Substitutions in a nanobody against a Rhodobacterales spore coat protein U/FanG domain-containing protein

The target is a spore coat protein U/FanG domain-containing protein from Rhodobacterales.

Target sequence: MAALMGAMLAVAVPAHAADTVTSNLGVSAVVLDTCTLNAATALSFASIDNSAPTSQAVPGSLAVVCTSTRSGISVSLGAGENASGGTRRMISTDGNYLPYSVYADAGHSSAVAAAENIYSGDVTAAIPLVIPVYGQIPAGSYNAGLYSDTILVTLTY

Starting nanobody, numbered sequentially rather than by an antibody scheme: QLQLVESGGGLVQAGGSLRLSCTASGRTYAMGWFRQGPGKEREFVALIVVDEGTTYYADSVKGRFTISRDNAKNTLYLQMNSLKSEDTAVYYCAAEPPYPSRTPRKWYWGKGTRVTVSS

The two are predicted to dock like this:
């Protein structure tokens, strides 16, 4: 049995002193105050003679851009995916390891240990902060192969 | 101390082109261009990381301005195309020397060169 509630098709007309209907419109905005971090240039080592005893060094960089000027930001480097005993290592497709170090300076005098900041300081709104990163492979005998590693870079702002 | 000397400013009609130059007296890690319009704060225009060649641009100039460097002459360039009246400013060359450590960064500044874009 369908109860057609037939419904009171007639709509009651409200009676009031003023013919107005009001409602609230919410107005809100979010102003974002954010930073971005990019690895602008990877560390790419040249081919290594597995019998040559010379070290190799290469430059790279990171870039930070923030929407507002900030003080007290920091950028830190992880250990990479193949570290052993506090030493960063690359791994070859054959499972061989190749140690490398990371420095904050071209003279290789300011080593950056795992979880250590490569940068602490200020950033100016909309101006790229470019942070140099220097990789170095020590002299030594290494198995032939194609070596890689990945370092997690963390911006704290 | 690092010294920077700009040149190439002048008067140019809207839609025109101009090339700025800046010669540095010593080694640099990064060099860039900043500008300050009448009654405005200094703003970033473009940056190049010297040895890598990586470039960065303010959104307002992307596609119109090109930063480049002649390493042999230790000279920075800014090629400005499709100039607009809002590009009128004093343009400053700036540079960071190579840092021996990761502690405080310091920009060195030129005296600036004036660019006026007439309609």
């Amino acid at each position: 049995m369908a109860a057609l509630m037939g419904a009171m098709l007639a709509v009651a007309v409200p009676a009031h002193a003023a013919d107005t209907v009001t409602s609230n419109l919410g107005v809100s905005a979010v102003v974002l105050d954010t930073c971005t971090l990019n690895a602008a240039t990877a560390l790419s080592f040249a081919s290594i003679d597995n019998s040559a005893p010379t070290s190799q060094a290469v430059p790279g960089s990171l870039a930070v851009v923030c929407t507002s000027t900030r003080s007290g930001i920091s950028v830190s480097l992880g250990a990479g995916e193949n570290a052993s005993g506090g030493t960063r290592r690359m791994i070859s497709t054959d499972g061989n390891y190749l140690p490398y170090s990371v420095y904050a300076d071209a003279g290789h005098s300011s080593a950056v240990a795992a979880a250590e900041n490569i940068y602490s300081g200020d950033v100016t709104a909309a101006i790229p902060l470019v942070i140099p990163v220097y990789g170095q492979i020590p002299a030594g005998s290494y198995n032939a192969g194609l070596y890689s590693d990945t370092i997690l870079v963390t911006l704290t702002y | 101390q690092l010294q920077l000397v700009e040149s190439g400013g002048g008067l140019v009609q809207a839609g025109g082109s101009l090339r700025l130059s800046c010669t540095a007296s010593g080694r640099t890690y990064a060099m860039g261009w900043f500008r300050q319009g009448p009654g405005k704060e200094r703003e970033f225009v473009a940056l190049i990381v010297v040895d890598e060649g990586t470039t960065y641009y303010a959104d307002s100039v992307k596609g119109r301005f090109t930063i480049s460097r002649d390493n042999a002459k230790n000279t920075l360039y800014l090629q400005m195309n499709s100039l607009k009246s809002e590009d009128t400013a004093v343009y400053y060359c700036a540079a960071e020397p190579p840092y021996p450590s990761r502690t405080p960064r310091k920009w060195y500044w030129g005296k600036g060169t004036r660019v006026t874009v007439s309609s």

All the structures and outcomes described here are computed predictions, and none has been measured in an experiment.

Round 1 puts P100H, S101H and R105F into the nanobody's CDR3 loop, and computed binding goes down sharply. Originally, P100 and S101 only graze target D105, while R105 hydrogen-bonds to the backbone of target V130. The variant has no reliable placement on the target. Phenylalanine's side chain cannot donate that bond, which may contribute, but the three substitutions cannot be separated. The starting design remains the running best.

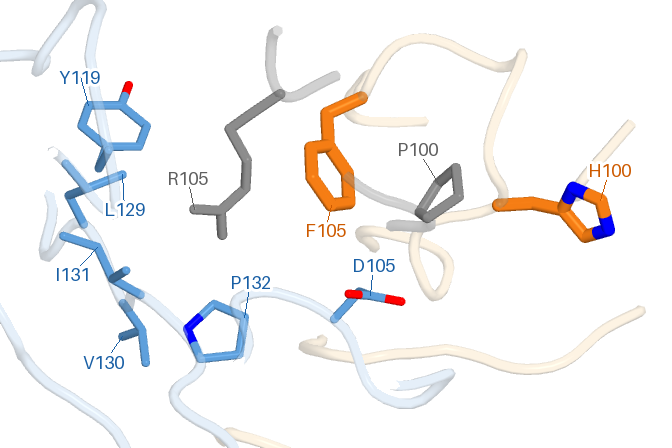
R105F and P100H, overlaid on the earlier pose near target D105, Y119 and V130, with old side chains gray, new ones orange and target residues blue. Dashes in these pictures mark polar contacts in a single prediction; the description keeps to bonds found in a majority of the models.

Round 2 tries S101K alone, which is expected to hurt. Lysine might seem a good partner for target D105, which the serine brushes, but no dependable complex emerges. So faint an original contact does not explain the loss.

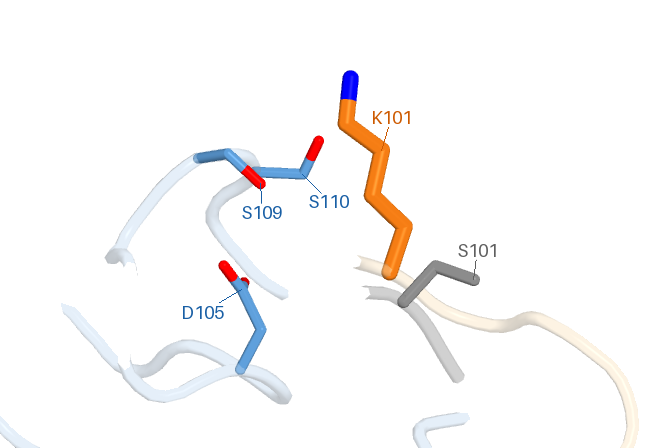
S101K with target D105, S109 and S110.

In round 3, Y29F, R102D and R105K send computed binding far down. Binder Y29, in CDR1, rests on target V130 and P132. Binder R102 forms a salt bridge with target E116, so an aspartate there plausibly turns attraction into repulsion. Lysine at 105 keeps the charge but may miss arginine's backbone bond. These remain guesses, since the variant's position is uncertain.

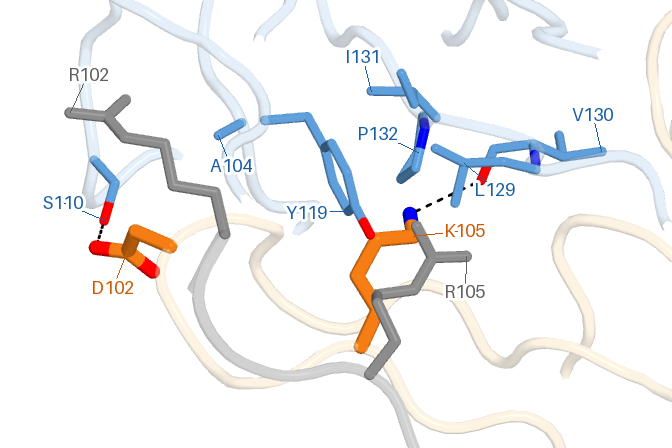
R102D and R105K with target A104, S110, Y119 and V130.

Y99T, in round 4, is expected to hurt. This CDR3 tyrosine has no consistent target contact, yet the threonine variant cannot be placed with confidence. The contacts offer no explanation, though the ring might support the loop's shape.

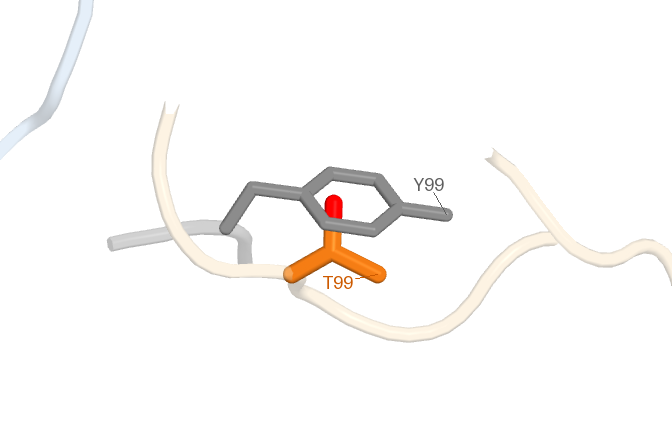
Y99T, with no target residue near enough to be drawn.

Round 5 makes D51E, and computed binding stays about level. In CDR2, D51 has no regular partner, while the longer glutamate just reaches target P59 and Y134. Neighboring binder E52 gains contact with target P59 and G60, including a hydrogen bond to the G60 backbone, but binder F44 loses target I127. The gains and loss may cancel, and the substitution is not kept.

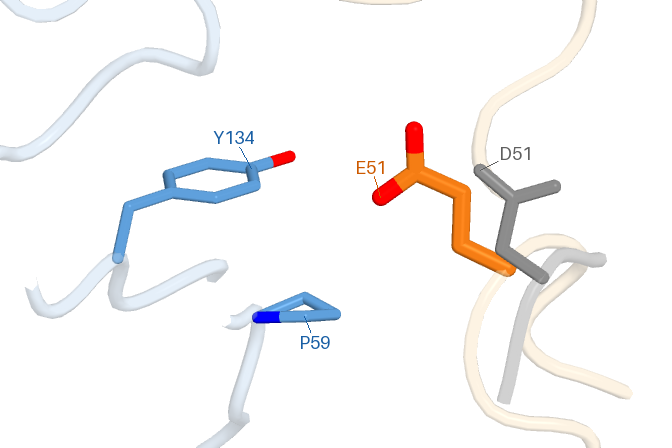
D51E with target P59 and Y134.

With R102G in round 6, computed binding goes down steeply. Besides its salt bridge to target E116, the arginine lies against A104 and hydrogen-bonds to S110 and the backbones of A111 and N117. Glycine has no side chain to reach these target loop residues, and no convincing complex is predicted. This single substitution shows that the position matters, probably through that polar network, although glycine may also loosen CDR3.

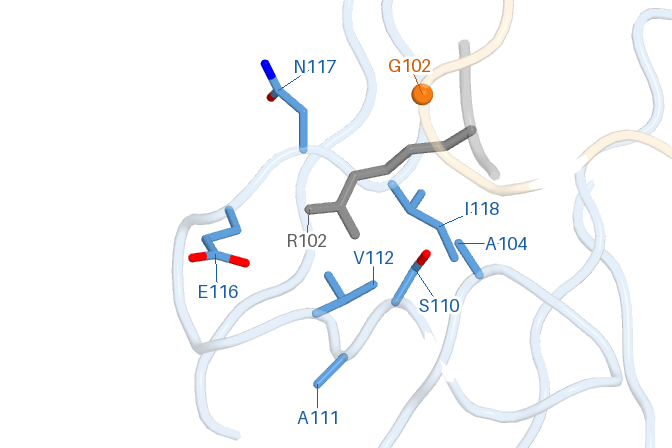
R102G with target A104, S110, A111, E116 and N117.

Round 7 tests L47F, which is expected to hurt badly. The leucine, at the start of CDR2, sits against target P128, as does binder F44. With phenylalanine the binding arrangement becomes unclear. Both side chains are hydrophobic, so the likely problem is fitting a larger, rigid ring into a snug spot.

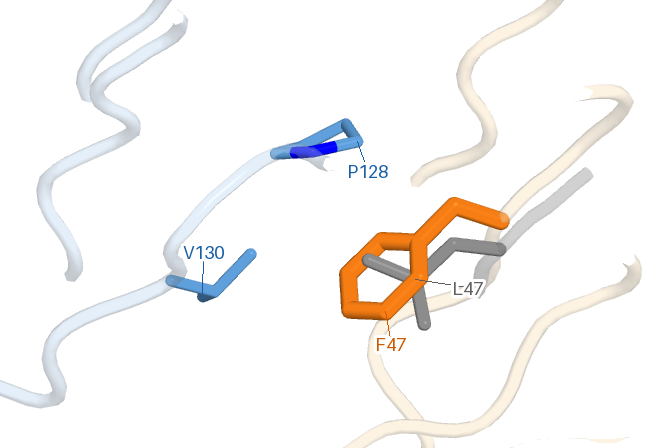
L47F with target P128 and V130.

Y56R follows in round 8, and computed binding goes down. At the far end of CDR2, the tyrosine covers target A63, P128 and V130, whereas the arginine variant has no trustworthy placement. A flexible, charged side chain presumably suits this nonpolar patch less well than a broad ring.

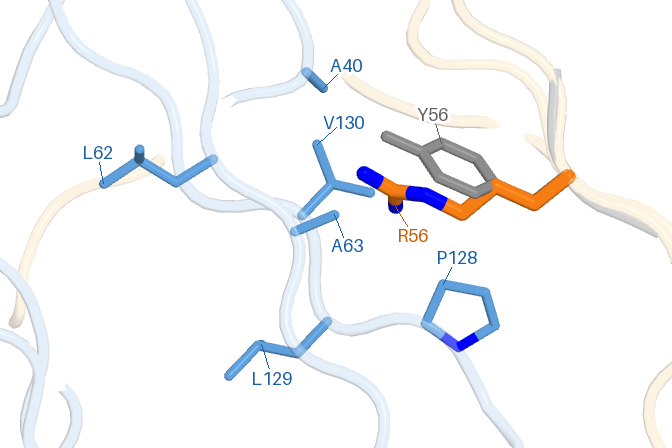
Y56R, overlaid on the earlier pose, with target A63, P128 and V130.

Round 9 combines Y29V, E52T and P100D, a set expected to hurt greatly. Binder E52 hydrogen-bonds to target T41 and S61, and threonine may be too short to do so. Valine offers target V130 and P132 less surface than tyrosine, and aspartate at 100 could repel target D105. The new contacts cannot be resolved, and any of the three could be responsible.

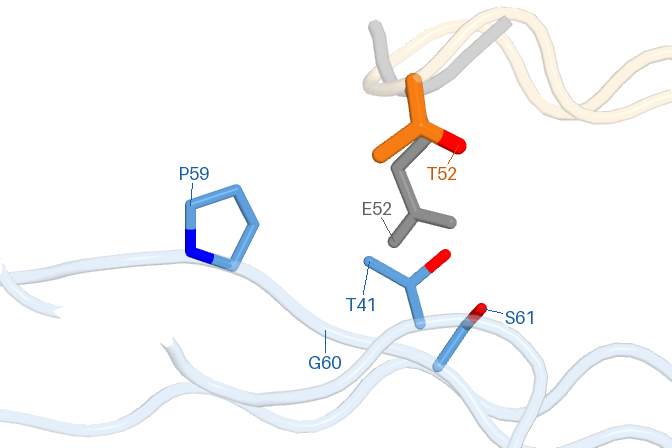
E52T, overlaid on the earlier pose, with target T41, P59, G60 and S61.

In round 10, Y29I, L47I and R105L take computed binding down a long way. They remove the ring beside target V130 and P132, change the branching against P128, and eliminate the donor to the V130 backbone. No clear bound position remains, suggesting that hydrophobicity alone does not satisfy this stretch of the target. The running best is still the starting design.

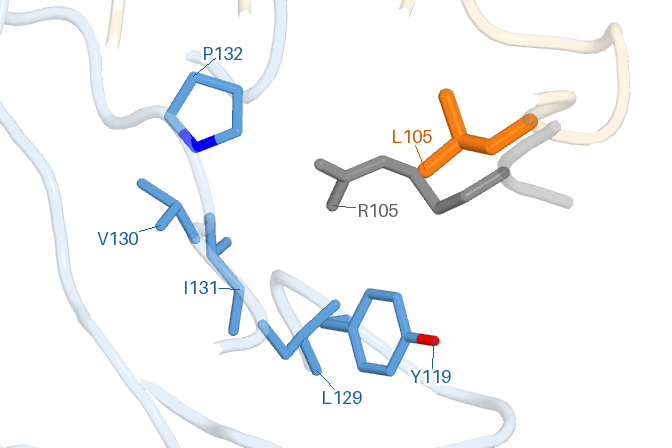
R105L, overlaid on the earlier pose, with target Y119, L129 and V130.

Round 11 makes P104N in CDR3, and computed binding goes up sharply. The proline has no persistent contact, and the asparagine only brushes target D122, so the larger changes lie elsewhere. Binder P100 now rests on target P132. Binder R102 gives up its hydrogen bonds to target S110 and A111, gaining one to the I118 backbone and a backbone-to-backbone bond with S120. Proline restricts backbone geometry, so replacing it plausibly lets the loop settle along this target strand. This variant becomes the running best.

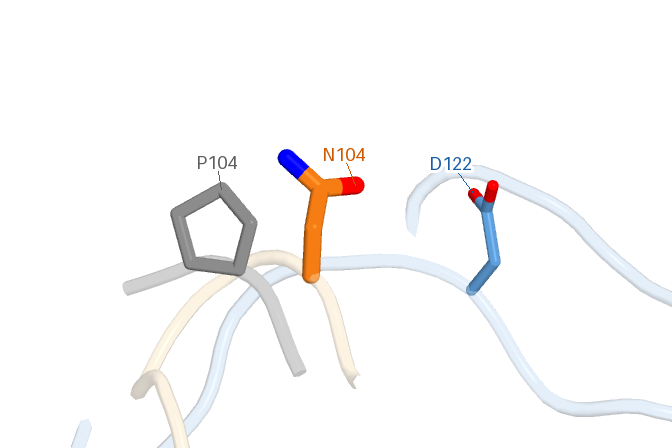
P104N with target D122.

Round 12 adds Y29F, A30L and V49T, which together are expected to help. F29 keeps the contacts with target V130 and P132, so these evidently do not need the hydroxyl. L30 reaches target V130, where alanine had no lasting contact. T49 only skims target S61 and V130, whereas valine sat against V130. Meanwhile binder D51 meets target P59 and hydrogen-bonds to Y134, and binder E52 shifts its packing from target T41 to G60. Leucine may take over valine's role, but no substitution can be credited alone. All three join the running best.

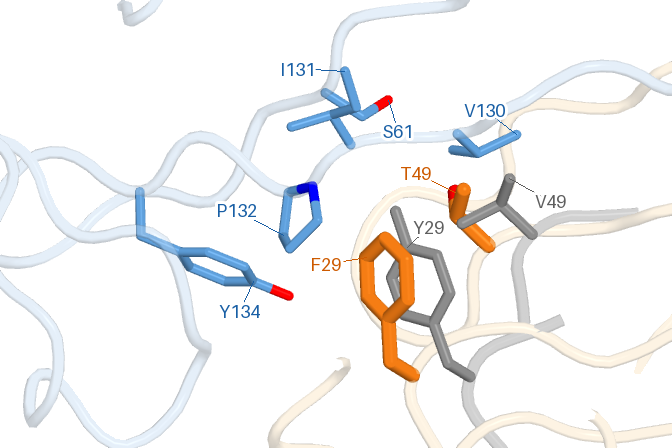
Y29F and V49T with target S61, V130, P132 and Y134.

F29P, T49S and T103I make up round 13, and computed binding goes down heavily. Proline removes the ring lying on target V130 and P132 and could distort CDR1. The other two positions have only light contacts, with binder T103 skirting target Y119 through D122. That makes F29P a reasonable suspect, but it is not tested alone, and the variant yields no reliable complex.

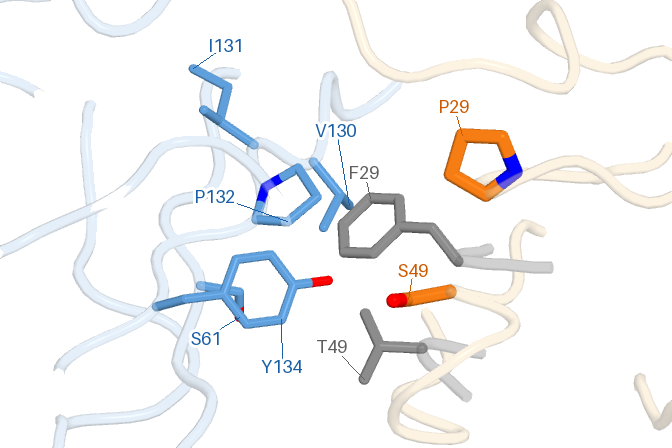
F29P and T49S with target S61, V130 and P132.

Round 14 brings F29Y, P100Y and R105H, and the combination is expected to hurt severely. In the running best, R105 lies against target Y119 and L129 while bonding to the V130 backbone, and P100 meets target P132. Histidine may lack the reach for the first job, and tyrosine may be too bulky for the second. F29Y merely restores a residue that already fit in earlier designs. With the variant's placement uncertain, the cause stays open.

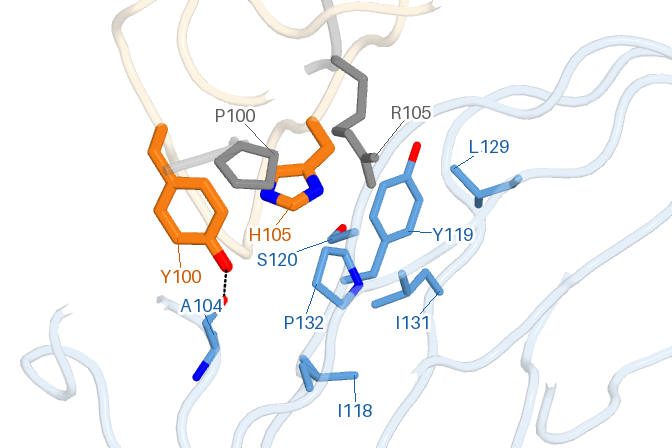
R105H and P100Y with target Y119, L129 and P132.

In round 15, Y56V brings computed binding down. Valine still touches target P128 but gives up A63 and V130. Binder L47 picks up target V130, and binder G53 and T54 hydrogen-bond to target T41. However, binder D51 loses its bond to target Y134, and E52 loses target G60 and its bond to the S61 backbone. A small hydrophobic residue apparently cannot replace the ring's coverage, even when its neighbors adjust.

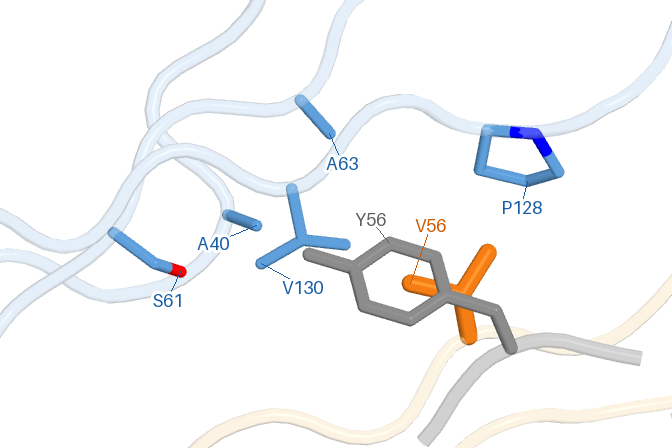
Y56V with target A63, P128 and V130.

R105V, on its own in round 16, is expected to hurt. Valine hardly reaches target Y119 and L129, and the bond to the V130 backbone disappears. Binder Y99 also loses contact with target D105, and R102 its bond to target I118. New contacts, including hydrogen bonds from binder E52 and N104 to the backbones of target G60 and D122 respectively, do not compensate. Arginine seems useful here for both its long stem and its hydrogen-bonding tip.

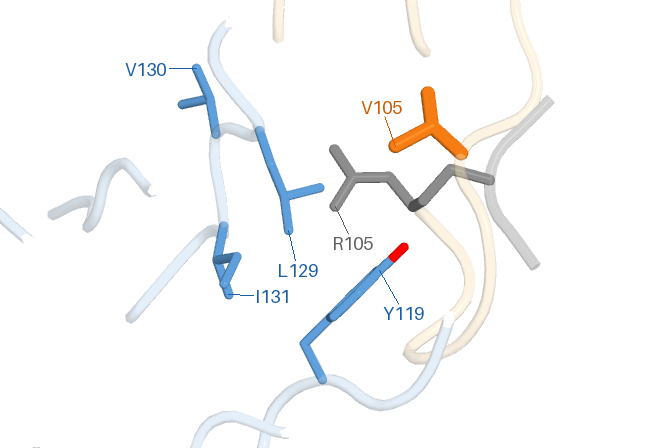
R105V with target Y119, L129, V130 and I131.

Round 17 introduces Y56N, P98E and S101D, and computed binding goes far down. Asparagine removes the ring from target A63, P128 and V130. Binder P98 lightly touches target D105 and A106, and S101 grazes target Y119, so the new acids could be poorly received near target D105 and E116. No well-defined complex is predicted, and the effects cannot be separated.

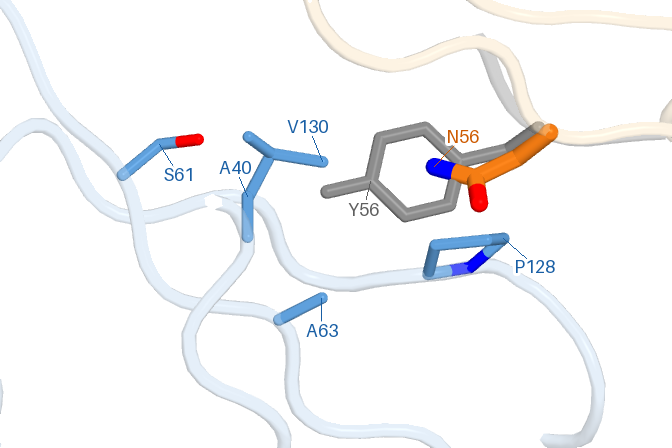
Y56N, overlaid on the earlier pose, with target A63, P128 and V130.

The best design overall comes from round 12 and carries Y29F, A30L, V49T and P104N. Its computed binding is far above that of the start, and its interface is predicted with confidence.

Final sequence: QLQLVESGGGLVQAGGSLRLSCTASGRTFLMGWFRQGPGKEREFVALITVDEGTTYYADSVKGRFTISRDNAKNTLYLQMNSLKSEDTAVYYCAAEPPYPSRTNRKWYWGKGTRVTVSS

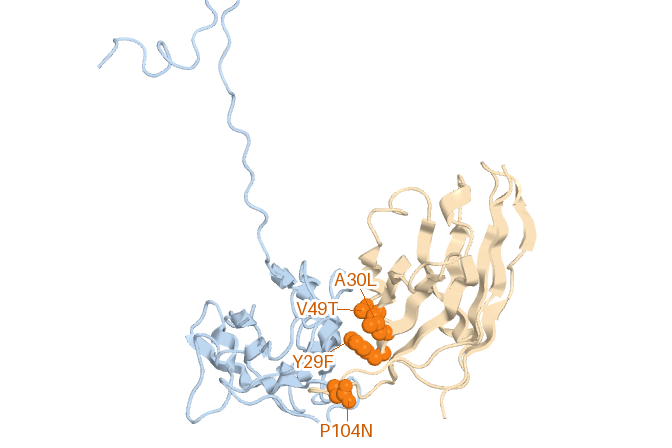
The whole final complex, with the target pale blue, the binder pale orange and the side chains that differ from the start as orange spheres.

The predictions favor a binder that covers the target's nonpolar stretch from I127 to P132 with closely fitting hydrophobic side chains. Binder F34 meets target I127, F44 and L47 meet P128, L30 meets V130, and F29 spans V130 and P132. Binder position 56 does best with tyrosine across target A63, P128 and V130, and position 47 prefers leucine to phenylalanine.

Around that patch, the predictions favor two CDR3 arginines. In the final model, binder R102 pairs with target E116 and hydrogen-bonds to S110 and the backbones of A111, N117, I118 and S120, while R105 lies on target Y119 and L129 and bonds to the V130 backbone. Asparagine is favored over proline at binder position 104, probably for the loop shape it allows. Binder D51 and E52 add hydrogen bonds to target Y134 and S61.

On these predictions, the things to avoid are stripping back either arginine, enlarging L47, and trading the Y56 ring for something small or charged. Binder positions 99 and 101 also call for care, since single substitutions there lower computed binding despite little initial contact with the target.